Engineer: How does a small helical binder grip a surface where positive and negative side chains crowd beside exposed tyrosines? That is the problem at this site on arsenate reductase from Rhodocytophaga.

The target sequence is: MDFNKDTVLIIYKGNSRSDKEGYGYASALKPHVHDIDVTKEPLTSTQIKEIADKLGVDVEALVDKESDIYKEEYTGMSFDASNWLNILSQKPGLLRTPIIFDGENGHIFESGRDVIKYGTTQKGM

The starting minibinder, 66 residues long, is: DREELIELLSDAAILAQKTVKKYFYELEEAKKKGGKKEEIEEIEAAIKQIRKNINFMVYLIIELIQ

The two are predicted to dock like this:
């Protein structure tokens, strides 16, 4: 995956209206857009590890614990990073989205409108 | 209604960004083939115009959400 200064990387769920709203805003941040709809192009374990490393978080922080999948299948379970990488690669619905990298500066957002709120209050970085 | 318009604009911005990505690919191919300056400038102008359209769609989305 490319985390370079001229590209905005947008990781989102194409079946999520909320994520698509954030996409619109984020796509205007840089000359180039690299977009990944995880519902159509699931991330590999390697890509998920790269994302976690670039965000400076543990892989478990990428897990959407508010998702129905998590609540139904994973509540209260403890896994190591390797297991979470495999689970997230197989079940994109568990991934926290949208994830936006403005160059090397990445964030996990709770919604597409949170991307807009963040961008409009942090403009001029 | 307002929410429907936000969804249409979001989908349109996504589609427009995919078009920009295709034009960037065509721009790089033209440069590799030693394409004429006029051809390269035409592709660059198309990218610039589409990006202006995306910026306007984003502006509208922000206004509608507020």
């Amino acid at each position: 995956m490319d985390f370079n200064k001229d590209t905005v990387l947008i990781i989102y769920k194409g079946n999520s209206r909320s994520d698509k709203e954030g996409y619109g805003y984020a796509s205007a941040l840089k000359p180039h857009v690299h977009d990944i709809d995880v519902t159509k192009e699931p991330l590999t374990s390697t890509q998920i590890k790269e994302i976690a490393d670039k965000l400076g978080v543990d892989v478990e922080a990428l897990v959407d614990k508010e998702s129905d999948i998590y609540k139904e299948e994973y509540t209260g379970m403890s896994f190591d990073a390797s297991n979470w990488l495999n689970i997230l690669s197989q079940k994109p619905g568990l991934l926290r989205t949208p994830i936006i990298f403005d160059g090397e500066n990445g964030h996990i957002f709770e919604s597409g409108r949170d991307v807009i709120k963040y961008g409009t209050t942090q403009k001029g970085m | 209604d307002r929410e429907e318009l936000i969804e249409l604009l979001s989908d349109a911005a996504i589609l427009a960004q995919k078009t920009v990505k295709k034009y960037f690919y065509e721009l790089e191919e033209a440069k590799k083939k030693g394409g004429k300056k006029e051809e390269i400038e035409e592709i660059e102008a198309a990218i610039k115009q589409i990006r202006k359209n995306i910026n306007f769609m984003v502006y509208l989305i922000i206004e509608l959400i507020q």

Analyst: The binder's first helix runs past the target's R17, K20, E21 and Y23 toward H32 and D35, while its second meets the target's P31, Y25 and R113. Every structure and outcome here is a computed prediction, with nothing measured in an assay.

Engineer: What does the binder swap R51H do? That arginine, on the second helix, rests against the target's P31.

Analyst: It is predicted to leave the complex about as stable as before. The histidine only grazes P31, which suggests that this contact matters little in the starting design.

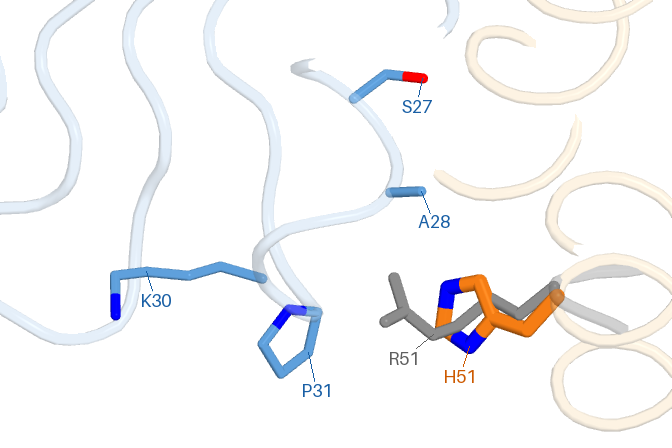
R51H, with the old side chain in gray, the new one in orange, and the target's S27, A28, K30 and P31 in blue. Here and below, any dashes link polar atoms that lie close in one sampled model; the discussion ignores those that don't recur across predictions.

Engineer: And E4I with N55A? E4, on the first helix, brushes the target's R17, and N55, on the second, brushes its A28.

Analyst: Predicted stability hardly moves. Neither new residue keeps a steady contact with the target, and there was probably little to lose.

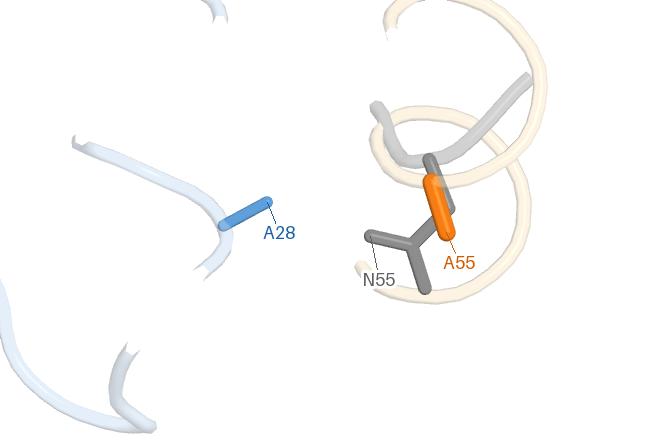
N55A beside the target's A28.

Engineer: What about E3G with I14D? E3 forms salt bridges with the target's R17 and R113 and hydrogen-bonds to R17's backbone, though it lies near the like-charged E21. I14 leans on the target's K20 and Y23.

Analyst: The pair is predicted to destabilize the complex severely, and no reliable binding arrangement emerges. Glycine cannot form salt bridges, and aspartate puts a charge where a hydrocarbon fitted, so either could be responsible.

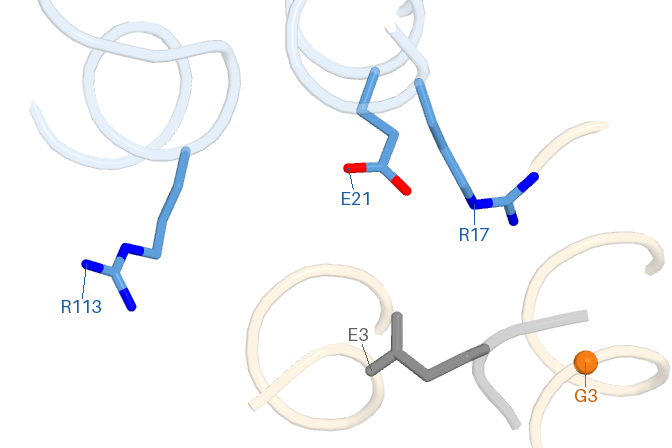
E3G with the target's R17, E21 and R113.

Engineer: Suppose E4I, by the target's R17, comes with I65W. I65 sits at the end of the second helix, against the target's R113.

Analyst: That mutant is predicted to destabilize the complex, and its placement is uncertain. Since E4I was tolerated alongside N55A, the bulky tryptophan is the likelier cause, though it is not isolated here.

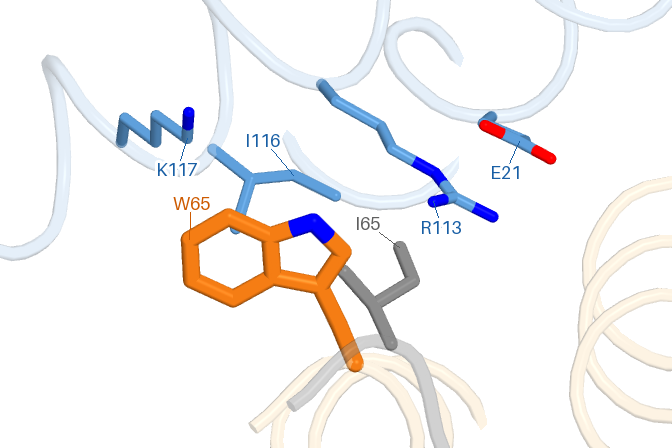
I65W among the target's E21, R113, I116 and K117.

Engineer: How do F24Y and V58A fare? F24 lies against the target's H32, and V58 against its Y25.

Analyst: Together they are predicted to neither stabilize nor destabilize the complex appreciably. Tyrosine keeps the contact with H32, while alanine only skims the target's G24, Y25 and A28. The binder's K18 loses its salt bridge, but its I61 settles onto G24, perhaps compensating.

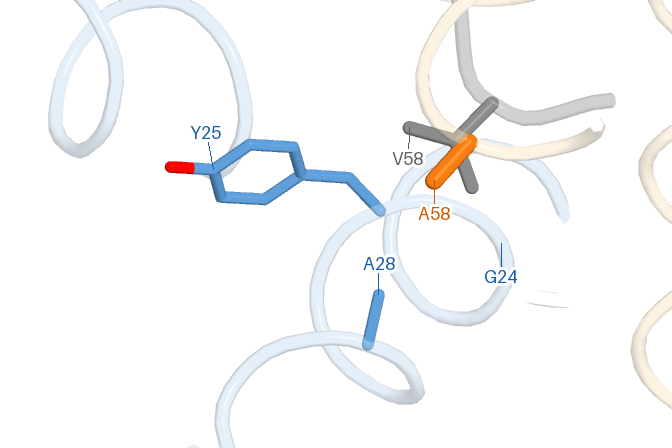
V58A facing the target's G24, Y25 and A28.

Engineer: And S10K with F24E? S10 nestles against the target's K20 and E21, and F24 has that contact with H32.

Analyst: They are predicted to destabilize the complex greatly, leaving no trustworthy pose. Lysine may crowd and repel K20, and glutamate gives up an aromatic ring, but the two effects cannot be separated.

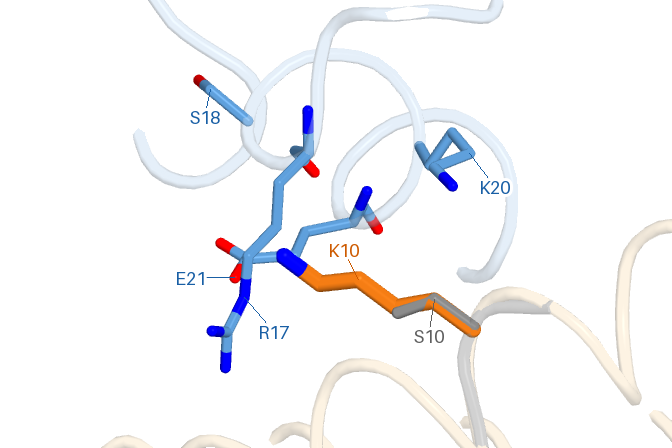
S10K, laid onto the earlier design's pose, with the target's R17, S18, K20 and E21.

Engineer: What happens with E3S and I61L? E3 pairs with the target's R17 and R113, while I61 just reaches its I116.

Analyst: This combination is predicted to destabilize the complex, and its contacts cannot be read with confidence. Losing the acid is a plausible cause, as with E3G, but both mutants carry a second swap. The starting design remains the running best.

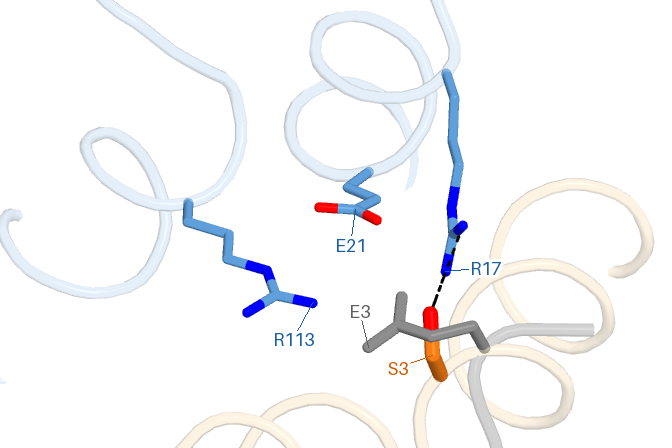
E3S near the target's R17, E21 and R113.

Engineer: What about K18R? That lysine, on the first helix, forms a salt bridge with the target's D35.

Analyst: It is predicted to stabilize the complex greatly, and the mutant becomes the running best. The arginine lies near the target's like-charged K40, and the binder's I62 gains contact with the target's I116. That added packing may help, but the contacts do not explain so large a gain.

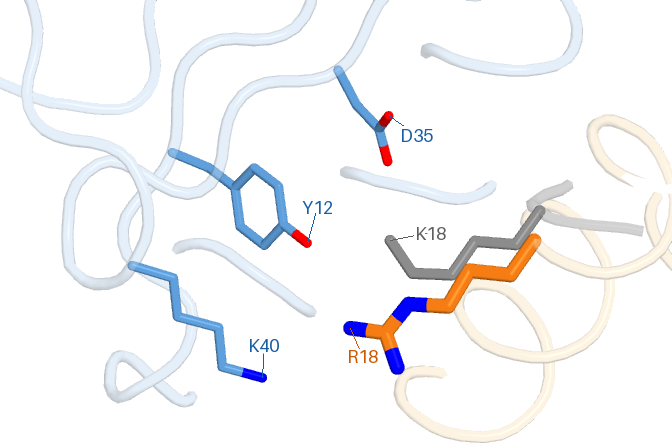
K18R with the target's Y12, D35 and K40.

Engineer: With K18R carried forward, what does K21R do? The binder's K21 also pairs with the target's D35.

Analyst: This swap is predicted to destabilize the complex sharply. The arginine rests on the target's H34 instead, and the binder's E3 loses both its bonds to the target's R17, although new contacts form with the target's K20 and S27. The larger side chain may shift the whole helix.

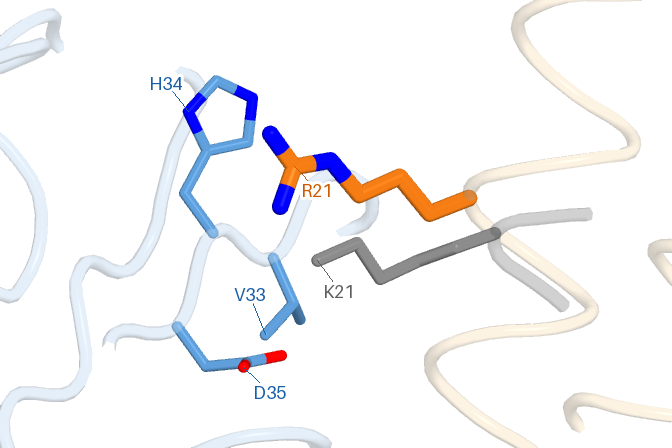
K21R beside the target's V33, H34 and D35.

Engineer: And S10T with I65H? In the running best, S10 touches the target's K20 and I65 its R113.

Analyst: The mutant is predicted to destabilize the complex heavily, with no dependable placement. Branched threonine may not fit where serine does, or histidine may be a poor substitute for isoleucine's nonpolar surface.

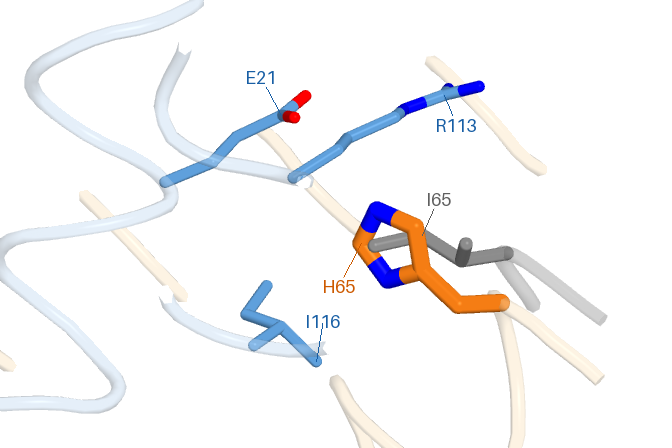
I65H with the target's E21, R113 and I116.

Engineer: What does R51H do in this background, where R51 hydrogen-bonds to the backbone of the target's K30?

Analyst: Here it is predicted to destabilize the complex strongly. Histidine bonds to the backbone of the target's P31 instead. The binder's V58 loses the target's G24, and its I62 trades the target's I116 for T120. The shorter side chain seems to reposition the second helix, so a once harmless swap now carries a cost.

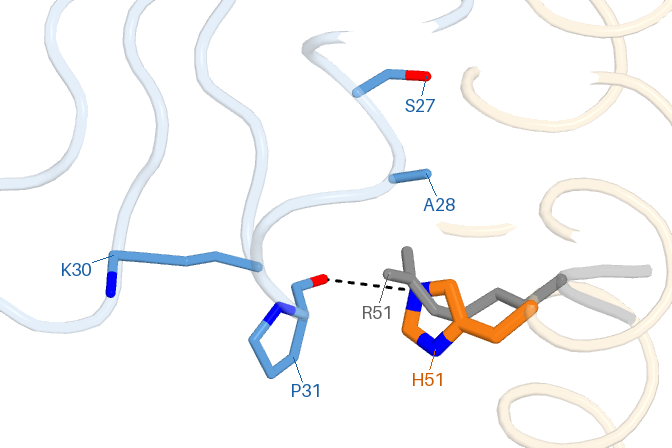
R51H near the target's S27, A28, K30 and P31.

Engineer: How about I14F, where isoleucine lies against the target's K20 and Y23?

Analyst: Phenylalanine is predicted to destabilize the complex by a wide margin, and the binder finds no convincing position. Taken with the mutant containing I14D, this suggests a need for isoleucine's shape as well as its nonpolar character.

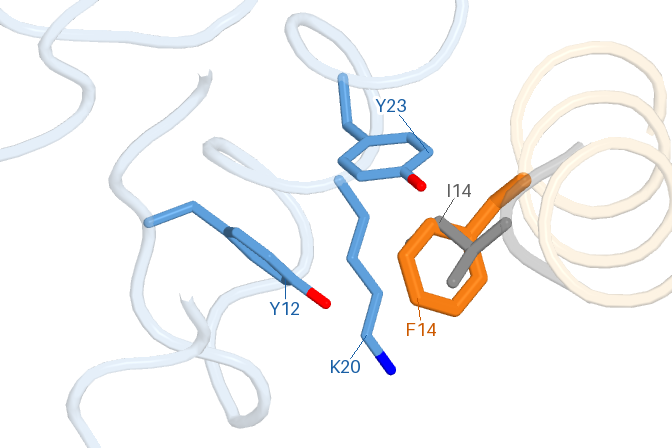
I14F among the target's Y12, K20 and Y23.

Engineer: And I65A, at the contact with the target's R113?

Analyst: It is predicted to destabilize the complex severely. There is no reliable pose to inspect, but alanine may offer too little surface to hold this end of the helix in the current design.

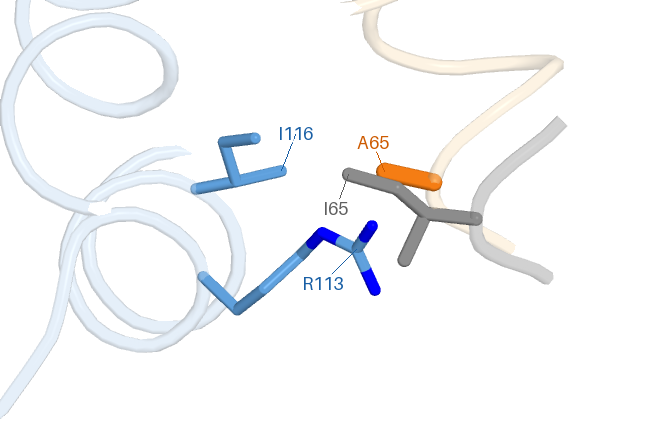
I65A beside the target's R113 and I116.

Engineer: What about E4D with I61M? E4 only brushes the target's R17, and I61 lightly touches its E21 and I116.

Analyst: The pair is predicted to stabilize the complex, and both join K18R in the running best. D4 forms a salt bridge with R17, as the binder's E3 gives up its own, and M61 lies against the target's E21 and Y25. The binder's E7 and D11 also close in on the target's K20. A better-placed acid, methionine's flexible reach or both could account for the gain.

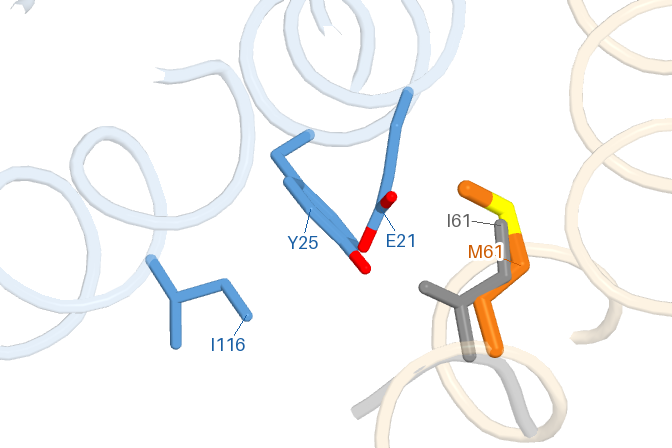
I61M with the target's E21, Y25 and I116.

Engineer: Suppose D4E comes with I54H. D4 has that salt bridge, and I54, on the second helix, grazes the target's S27.

Analyst: These swaps are predicted to destabilize the complex greatly. H54 hydrogen-bonds to the backbone of the target's G24 and touches S27 and A28, but E4 holds no steady contact, and the binder's E7 lets go of the target's K20. The lost charge pairs may outweigh the new contacts, though neither swap can be blamed alone.

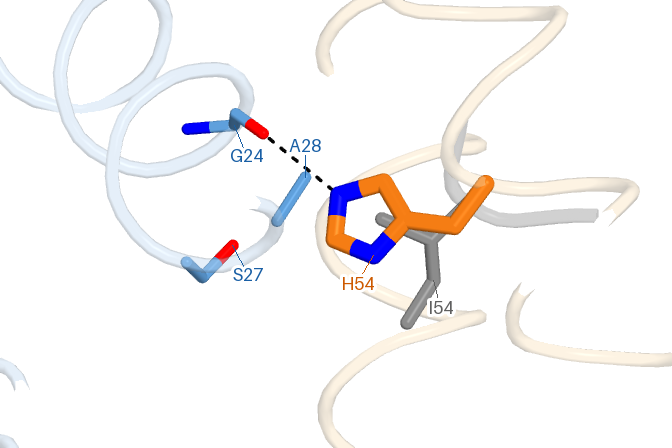
I54H facing the target's G24, S27 and A28.

Engineer: What if R51H and I65A come together? R51 now bonds to the backbone of the target's S27 and K30 and touches P31, while I65 still meets its R113.

Analyst: The complex is predicted to be about equally stable, so the running best stands. H51 bonds to the backbone of the target's A28 and nestles against A28, K30 and P31, and A65 still reaches R113. The binder's R18 loses its bonds to the target's Y12 and D35, but its I54 and V58 gain packing. Each swap alone was costly earlier, so perhaps D4 and M61 make the interface more forgiving, or the two smaller residues suit each other.

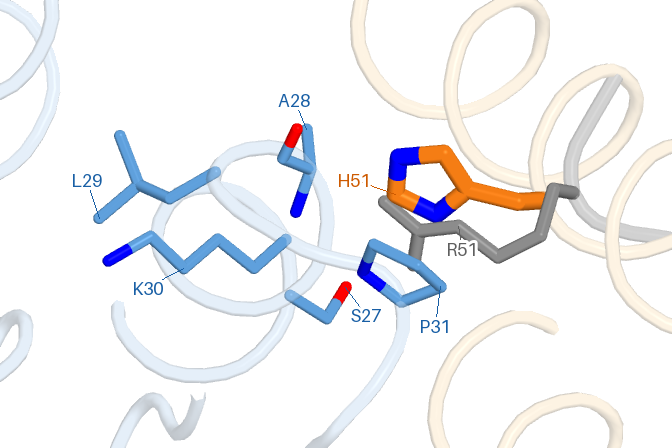
R51H along the target's S27, A28, L29, K30 and P31.

Engineer: And S10E, where serine sits against the target's K20?

Analyst: Glutamate is predicted to destabilize the complex drastically, with no clear binding arrangement, even though it could in principle pair with K20. Mutants with lysine or threonine here also fared badly, albeit with second swaps, so limited room is a likelier explanation than charge.

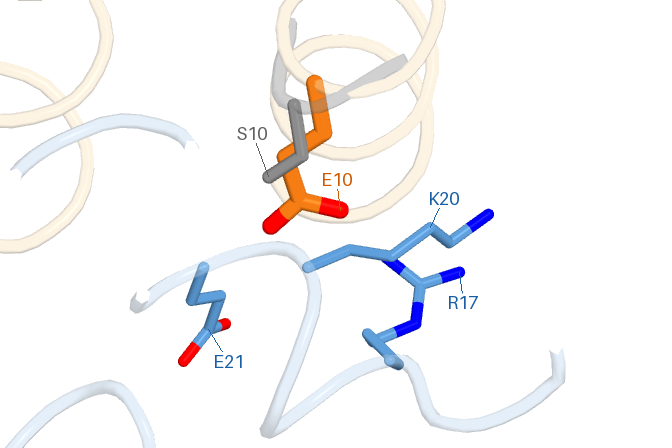
S10E among the target's R17, K20 and E21.

Engineer: What does E7P do? E7 lies against the target's R17 and K20 and forms salt bridges with both.

Analyst: It is predicted to destabilize the complex strongly. Proline still touches R17 but cannot form either bridge, and the binder's D4 loses its bridge to R17 too. Lacking a backbone NH, proline may also distort the helix.

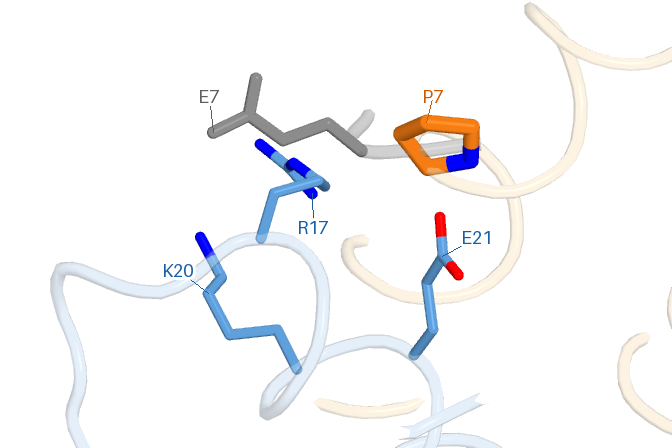
E7P with the target's R17, K20 and E21.

Engineer: Which design comes out best overall?

Analyst: The one carrying E4D, K18R and I61M. Together they are predicted to stabilize the complex greatly relative to the start, and the interface is modelled with confidence.

Its sequence is: DREDLIELLSDAAILAQRTVKKYFYELEEAKKKGGKKEEIEEIEAAIKQIRKNINFMVYLMIELIQ

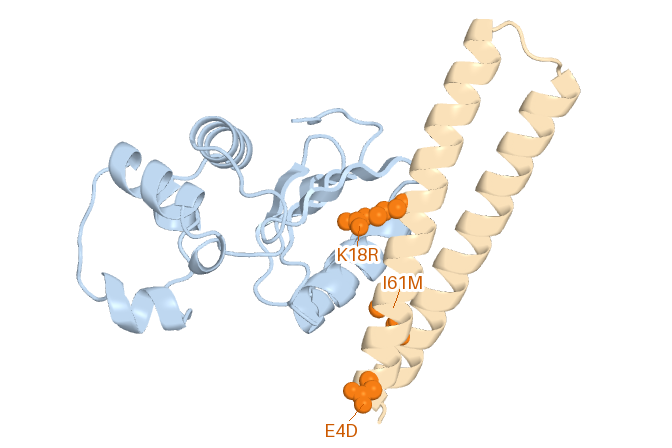
The whole final complex, with the target in pale blue, the binder in pale orange and the side chains that differ from the start as orange spheres.

Engineer: So what does this target want from a binder?

Analyst: On the first helix, the predictions favor acids at binder positions 3, 4, 7 and 11, facing the target's R17, K20 and R113, with aspartate making the bridge at 4. They favor a small serine at 10, isoleucine at 14 against the target's K20 and Y23, and probably an aromatic ring at 24 by its H32. Arginine is preferred at 18, where it ends up bonding to the target's Y12 and D35, yet lysine is preferred at 21, so equal charge does not make the two interchangeable.

On the second helix, they favor nonpolar side chains at 58, 61, 62 and 65, covering the target's Y25, I116 and R113, with arginine at 51 reaching the backbone of its S27 and K30. Smaller residues at 51 and 65 are tolerated only in some backgrounds. The predictions argue against larger residues at 10, phenylalanine at 14 and proline at 7, and, less certainly, against a charge at 14, a bulky ring at 65 or losing the acid at 3.